Designing an antibody Fv against a HicA family toxin

The target is a bacterial type II toxin-antitoxin system HicA family toxin: MKSYSSREVIKALQADGWYQVNVVGSHHQFKHPTKKGRVTVKHPDKDIPRKTLDSIERQSGLRFR

The starting Fv, numbered sequentially along each chain, is: VH: QVQLVQSGAEVKKPGASVKVSCKASGYTFTDYGMNWVRQAPGQGLEWMGNILIIIGRTNYNEKFKNRVTMTRDTSTSTVYMELSSLRSEDTAVYYCARFGQKGFAYWGQGTLVTVSS VL: DIVMTQSPDSLAVSLGERATINCKSSQSDGDSDSASPFLTWYQQKPGQPPKLLIYWASNRASGVPDRFSGSGSGTDFTLTISSLQAEDVAVYYCQNRPSDRWTFGGGTKVEIK

Co-folded model of the target and the binder:
């Protein structure tokens, strides 16, 4: 199972049409034109824990496998 | 320097399929999405769909979703677009274009696909 | 079905004069933050791929002369060429992502009067 950095996850989100709307501390928040809610990514993070990546998957609808 | 190089022109008969390649260089291939846009002679630009390279997820324009397949090969930094059941109205120049967050800044040179009997 | 409508379809402008191109979305593409994160303008010359001019409604892309400017928000957007030059003869397209698909306007051909 591949690990992902916050840099890679943010790039994937942006390429899928998520755009940054806020930064609070190290937490970057993203919205999407057609999906409800926000995705939050702690950045920088060289190796996102699997539980955190699972949360990002649920929020974004993307699968990082 | 970012470069997108597409495969050469194709002549096809109605009912056939075409597969156009787009080879990327000069950047981290998995950081971006690749979009396909076509332009019929004398007509405007039409978005066909995209592929998110790092995970292979595709999103297709409803008009094409039953006939288009987009894939990528990360080992060769190449994206493919295949359009099946070709019709004469599919005659167009097909472009690949990279997106990350600031519009489609980099485009391939275009691939002319001619569909004629 | 979200439509991007450009006007006019064609435009003839004297050298050194202002050219104005309008783009209207049938629906707003953003949330209440009023940013237009996907409203984009392209220039296309015959036999060439489109060239990015403006992203996020008003930001010039690298290497684009400052005579090109974008403005607008919500559903109404404008590309302005403040002093038309001979090399600006082209077709101009707006683009937006009001849903999960990218949508282009129909194009505006700019010619020298």
């Amino acid at each position: 199972m591949k690990s992902y950095s916050s840099r890679e996850v943010i790039k994937a989100l942006q390429a899928d049409g998520w755009y940054q709307v806020n930064v609070v501390g190290s937490h970057h928040q993203f919205k999407h034109p057609t999906k409800k809610g926000r995705v939050t990514v702690k950045h920088p993070d060289k190796d996102i824990p699997r539980k955190t990546l699972d949360s990002i998957e649920r929020q974004s609808g993307l699968r990082f496998r | 320097q970012v470069q997108l190089v597409q495969s050469g022109a194709e002549v096809k008969k109605p009912g056939a399929s075409v597969k156009v390649s787009c080879k990327a260089s000069g950047y981290t291939f998995t950081d971006y999405g690749m979009n396909w846009v076509r332009q019929a002679p004398g007509q405007g630009l039409e978005w066909m769909g995209n592929i998110l390279i790092i995970i292979g997820r595709t999103n297709y324009n409803e008009k094409f979703k039953n006939r288009v397949t987009m894939t990528r090969d990360t080992s060769t930094s190449t994206v493919y677009m295949e359009l099946s059941s070709l019709r004469s109205e599919d005659t167009a120049v097909y472009y690949c274009a990279r997106f990350g967050q600031k519009g489609f800044a980099y485009w391939g040179q275009g691939t002319l696909v001619t569909v004629s009997s | 079905d979200i439509v991007m409508t450009q006007s006019p379809d064609s435009l003839a402008v004297s050298l050194g004069e202002r050219a104005t191109i309008n783009c209207k979305s049938s629906q707003s593409d953003g949330d209440s933050d009023s940013a237009s994160p996907f409203l984009t303008w392209y220039q296309q010359k015959p036999g060439q791929p489109p060239k990015l001019l403006i992203y996020w409604a008003s930001n010039r892309a690298s290497g684009v002369p400052d005579r090109f400017s974008g403005s607008g928000s919500g559903t109404d957007f404008t590309l302005t060429i403040s002093s038309l030059q001979a090399e600006d003869v082209a077709v101009y397209y707006c683009q937006n992502r009001p849903s999960d698909r990218w949508t282009f306007g129909g194009g505006t051909k700019v010619e020298i009067k």

All structures and binding outcomes here are predicted by computation, not measured.

What does heavy-chain G100P do to the starting design?

Prediction: The mutant comes out far behind. G100, in CDR-H3, only grazes target Q14 and A15, yet with proline the complex cannot be modelled reliably. The loop may need a backbone shape that glycine allows, or may lack room for a ring.

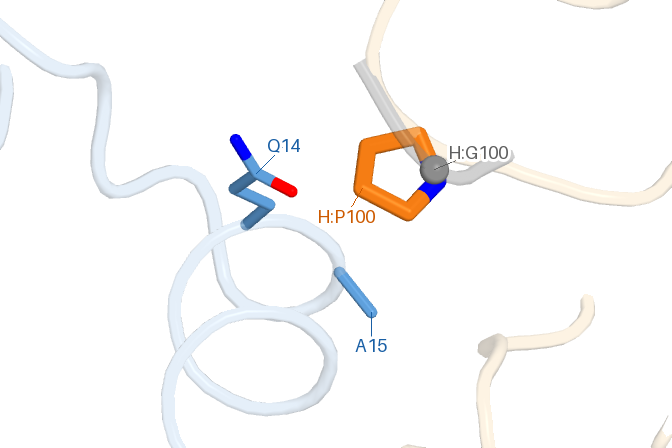
Heavy-chain G100P beside target Q14 and A15, with the old side chain gray, the new one orange and target residues blue. In every panel, a dashed line is a polar contact in that particular model; a bond that most other predictions lack is treated as absent in the text.

How does heavy-chain D31G compare with the starting design?

Prediction: Predicted affinity falls sharply. D31, in CDR-H1, forms a salt bridge with target R7 and rests against K11, both helix residues. Glycine offers this positive patch neither charge nor side chain, which probably explains why no dependable binding pose emerges.

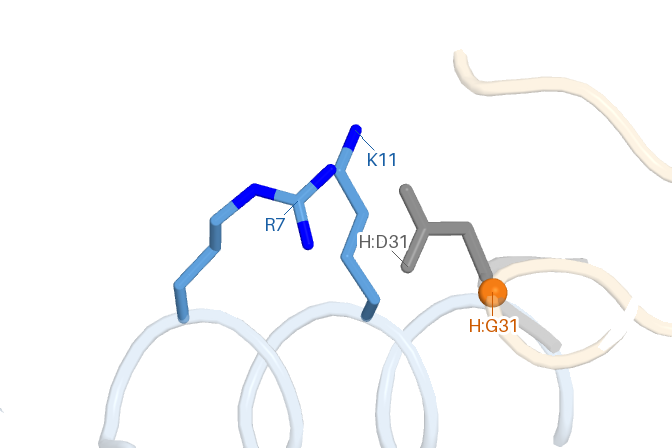
Heavy-chain D31G beside target R7 and K11.

What follows from light-chain P37R?

Prediction: The modelled interface improves greatly. In CDR-L1, proline touches target Y19, while arginine lies against both Y19 and P33, its long side chain plausibly spanning the rings. Elsewhere, heavy-chain I55 gains target Y4 and F99 gains G17, though light-chain F38 leaves Y19 and D100 loses its hydrogen bond to H32. This mutant becomes the best design so far.

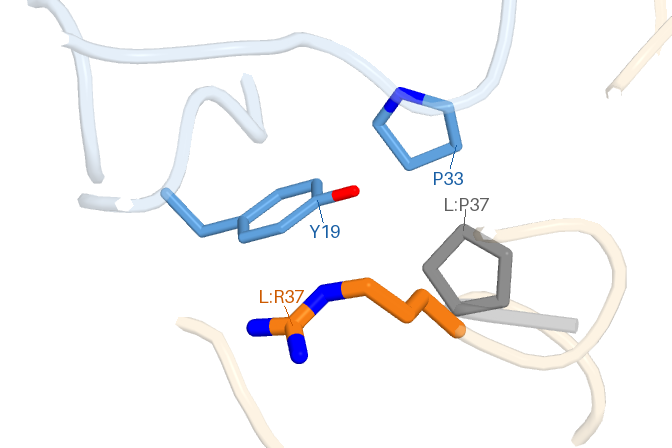
Light-chain P37R beside target Y19 and P33.

How does light-chain G30Y fare on this new background?

Prediction: The mutant is about level with the best design so far and is not kept. Glycine has no steady partner, whereas tyrosine meets target loop residues T34 and K36. Neighbouring light-chain D29 loses T34, so one contact may simply replace another.

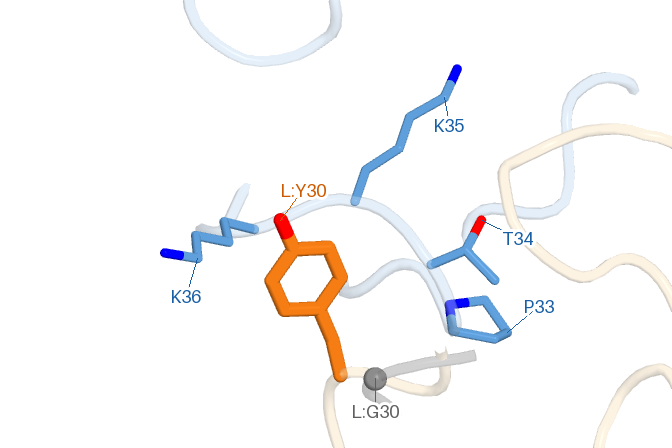
Light-chain G30Y beside target P33, T34, K35 and K36.

What is the effect of heavy-chain F99V?

Prediction: It is predicted to destabilize the complex severely. F99, in CDR-H3, covers target A15 and G17, small residues that let a flat ring approach closely. Valine is probably too short to fill that space, and the pose becomes uncertain.

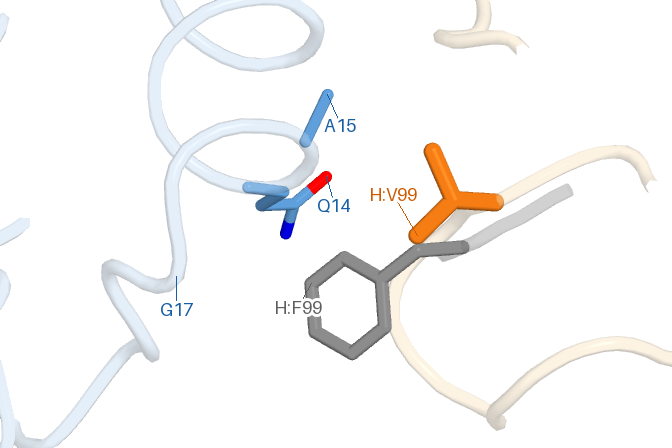
Heavy-chain F99V beside target Q14, A15 and G17.

What happens with heavy-chain T28R/I54W?

Prediction: This mutant is far inferior by the score and yields no trustworthy pose. T28 has no lasting target contact, while I54, in CDR-H2, sits against target A12. Tryptophan could crowd the helix, or arginine could be repelled by its positive residues, but the two effects cannot be separated.

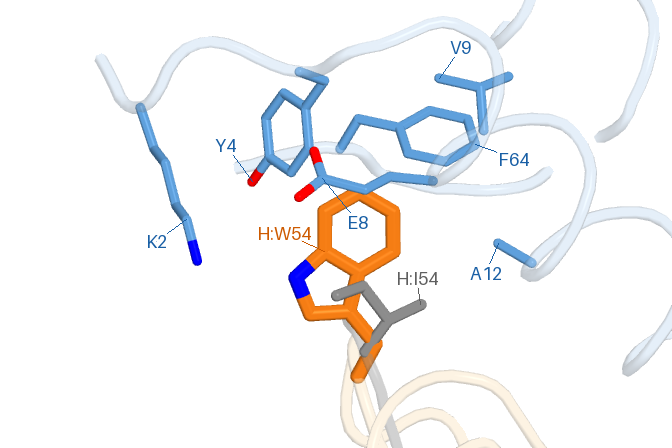
Heavy-chain I54W beside target Y4, E8, A12 and F64.

Where does heavy-chain R57V with light-chain F38Y rank?

Prediction: The pair comes out behind. Valine gives up R57's salt bridge to target D16 and its contact with L62, and merely brushes R63. Y38 keeps target G17 and P33 and adds a hydrogen bond to the G17 backbone, but loses H32. Heavy-chain F99 also loses target A15. Neither mutation can be blamed alone.

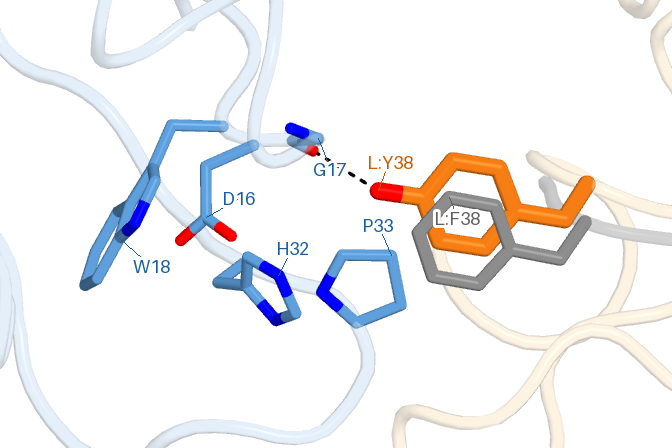
Light-chain F38Y beside target G17, H32 and P33.

And heavy-chain G33D with light-chain S36N?

Prediction: Predicted affinity rises. Heavy-chain position 33 only skims target A15 before and after, and light-chain position 36 has no steady partner either way. Heavy-chain I54 gains target Y4 and light-chain D29 loses T34, but the same shifts accompany the neutral G30Y, so the contacts do not explain the gain. Both mutations join the best design so far, with neither singled out.

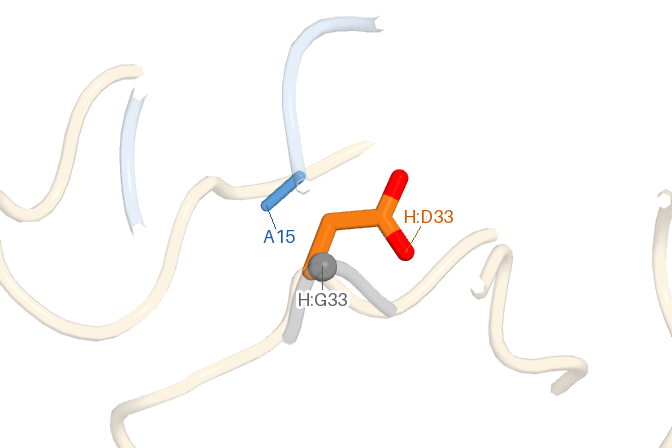
Heavy-chain G33D beside target A15.

What does heavy-chain R57N change?

Prediction: The mutant is superior by the score and becomes the best design so far. In CDR-H2, arginine's salt bridge with target D16 gives way to asparagine lying against R63 and hydrogen bonding to its backbone. Light-chain F38 also gains target T34, although heavy-chain F99 loses A15. A short, neutral amide seems to suit this positively charged neighbourhood, and valine could not offer the same side-chain hydrogen bond.

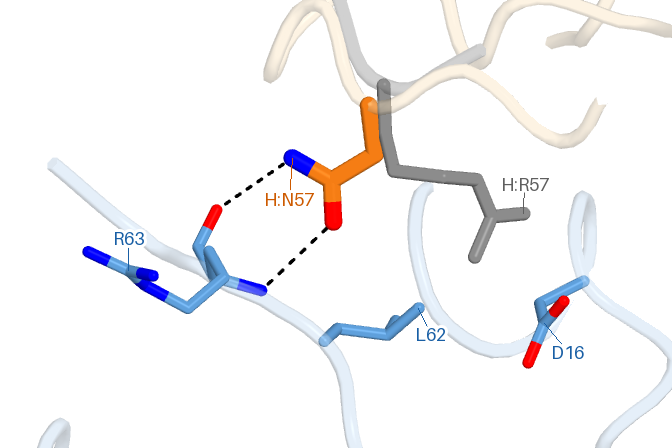
Heavy-chain R57N beside target D16, L62 and R63.

How does light-chain S34A compare?

Prediction: The modelled interface is essentially unchanged, and serine stays. Both residues touch target P33, suggesting that the hydroxyl contributes little to this CDR-L1 contact.

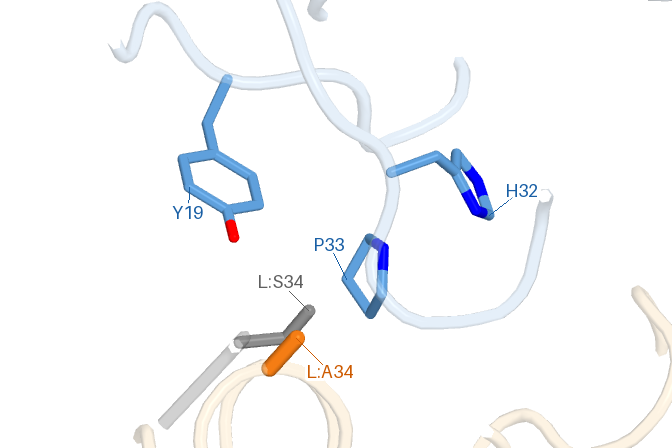
Light-chain S34A beside target Y19, H32 and P33.

What comes of heavy-chain Q101D with light-chain S34F?

Prediction: The modelled interface deteriorates. Q101, in CDR-H3, hydrogen bonds to the backbone of target Q14 and W18, whereas the shorter aspartate, which cannot donate such bonds, finds no stable partner. F34 keeps target P33 and adds Y19 and K31. The lost hydrogen bonds are a plausible cause, but the larger ring may also carry a cost.

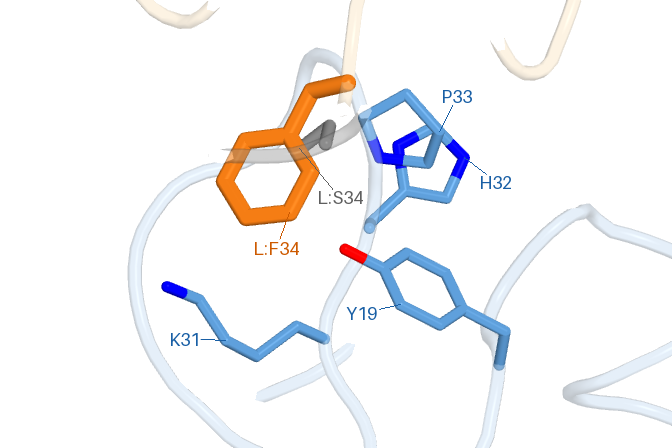
Light-chain S34F beside target Y19, K31 and P33.

What does light-chain R37V do?

Prediction: The mutant comes out far behind. Valine retains target Y19 but loses P33, while heavy-chain N57 loosens from target R63 and light-chain F38 from T34. Both proline and valine fall short of P33, which suggests that reach matters here, though arginine's charge may contribute too.

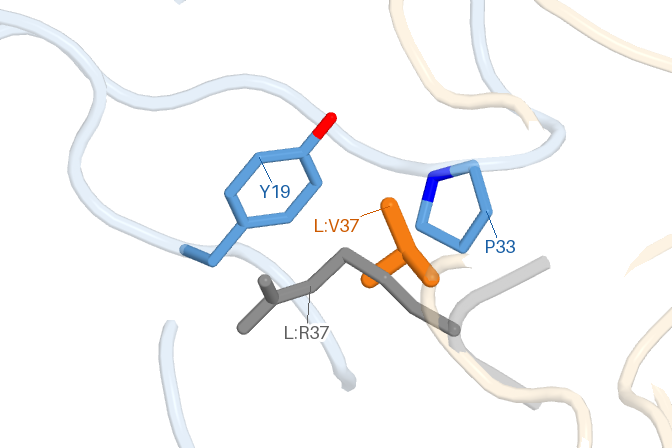
Light-chain R37V beside target Y19 and P33.

How does heavy-chain D33Y turn out?

Prediction: Predicted affinity falls steeply. Where aspartate scarcely meets target A15, tyrosine presses against A15 and D16 and hydrogen bonds to D16. However, heavy-chain D31 loses target R7 and K11, and heavy-chain L52 shifts from A15 to A12. The bulky ring appears to displace more valuable contacts than it makes.

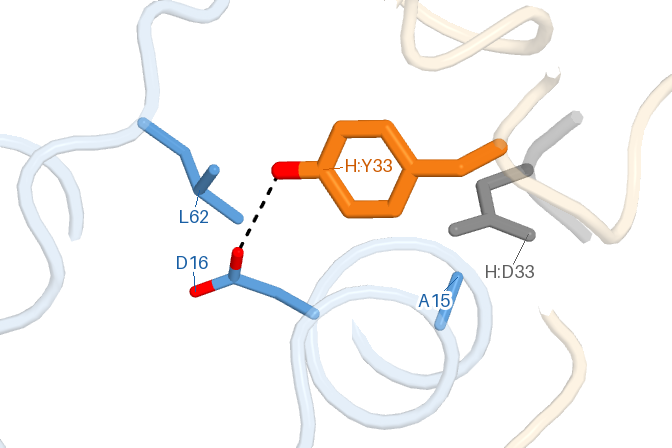
Heavy-chain D33Y beside target A15, D16 and L62.

What is the result of light-chain D31E?

Prediction: The score hardly moves, and the mutation is not adopted. Aspartate's salt bridge with target K31 disappears, and glutamate has no consistent partner, while light-chain S34 gains a hydrogen bond to the target P33 backbone. The bridge is either dispensable or compensated.

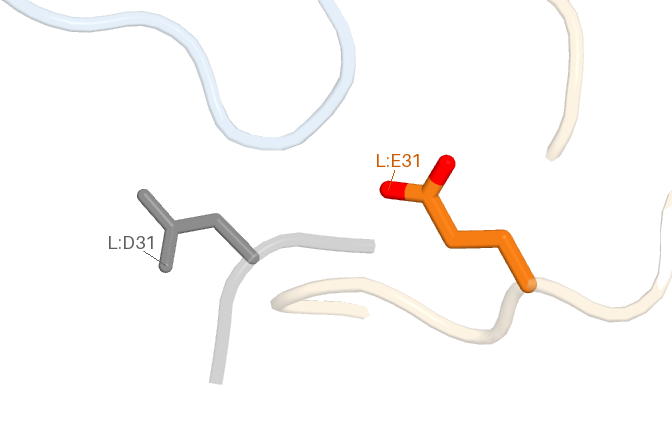
Close-up of light-chain D31E.

What about light-chain G30L?

Prediction: It ties, roughly, with the best design so far, so glycine remains. G30 only grazes target P33, whereas L30 makes a backbone-to-backbone hydrogen bond with it and lies along T34, K35 and K36. Light-chain F38 loses T34. As with tyrosine, extra contact with this loop brings no net predicted gain.

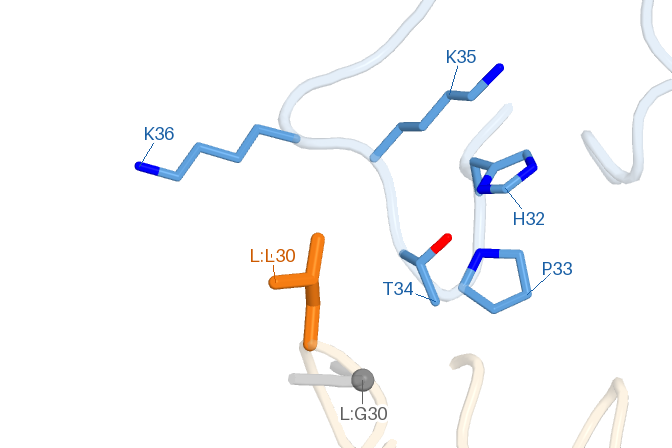
Light-chain G30L beside target P33, T34, K35 and K36.

How does heavy-chain D31Q fare?

Prediction: It is predicted to destabilize the complex greatly, leaving no reliable pose. Glutamine is polar but cannot replace the salt bridge to target R7. Taken with D31G, this points to a need for negative charge beside R7 and K11, perhaps at aspartate's particular length.

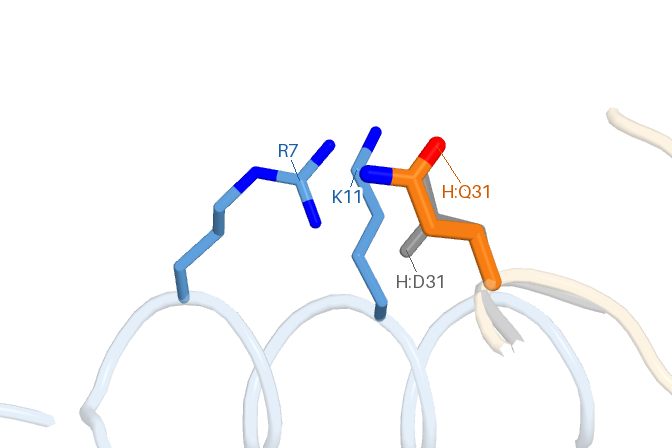
Heavy-chain D31Q beside target R7 and K11.

What happens with light-chain S34Y/D100S?

Prediction: The mutant is inferior by the score. Y34 trades target P33 for Y19, and light-chain F38 loses T34. In CDR-L3, serine removes D100's unfavourable closeness to target D16, but also its salt bridge with K35. Either mutation could be responsible.

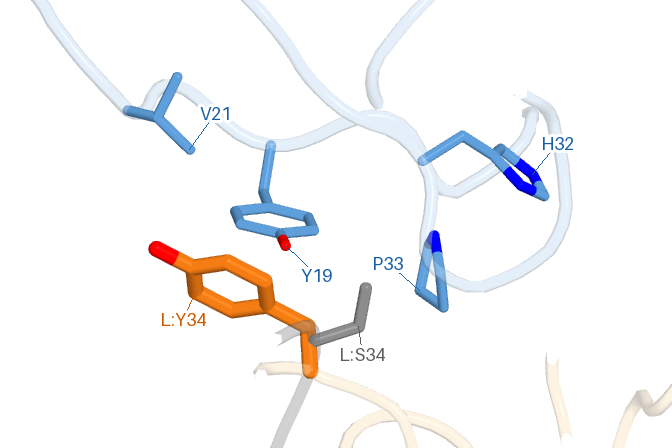
Light-chain S34Y beside target Y19, V21 and P33.

The best design overall carries heavy-chain G33D/R57N and light-chain S36N/P37R. It comes out far ahead of the start in the prediction, with a confidently modelled interface: VH: QVQLVQSGAEVKKPGASVKVSCKASGYTFTDYDMNWVRQAPGQGLEWMGNILIIIGNTNYNEKFKNRVTMTRDTSTSTVYMELSSLRSEDTAVYYCARFGQKGFAYWGQGTLVTVSS VL: DIVMTQSPDSLAVSLGERATINCKSSQSDGDSDSANRFLTWYQQKPGQPPKLLIYWASNRASGVPDRFSGSGSGTDFTLTISSLQAEDVAVYYCQNRPSDRWTFGGGTKVEIK

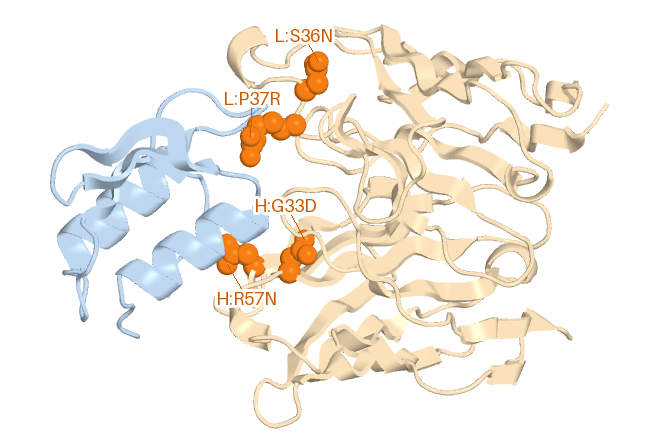
The final complex, with the target pale blue, the binder pale orange and side chains that differ from the start as orange spheres.

On the heavy chain, the predictions favor aspartate at 31 facing target R7 and K11, a large ring at 99 over target G17, glycine at 100, and asparagine at 57 against the target R63 backbone. Less directly tested are the aliphatic heavy-chain L52, I54 and I55, which cover target Y4, A12, A15, L62 and F64, and the backbone hydrogen bonds made by heavy-chain Q101.

On the light chain, they favor a long arginine at 37 across target Y19 and P33. Light-chain F38 covers target G17 and the H32 to T34 loop, while light-chain R97 and D100 pair with target D16 and K35 respectively, though none is tested alone. Light-chain 30 tolerates bulk, 31 accepts either acid, and 34 does equally well with serine or alanine; aromatics at 34 appear only in pairs that come out behind.

The predictions argue against neutralizing heavy-chain D31, shrinking heavy-chain F99 or light-chain R37, and placing proline at heavy-chain 100 or a bulky ring at heavy-chain 33. For this target, a new contact is worth weighing against those it displaces.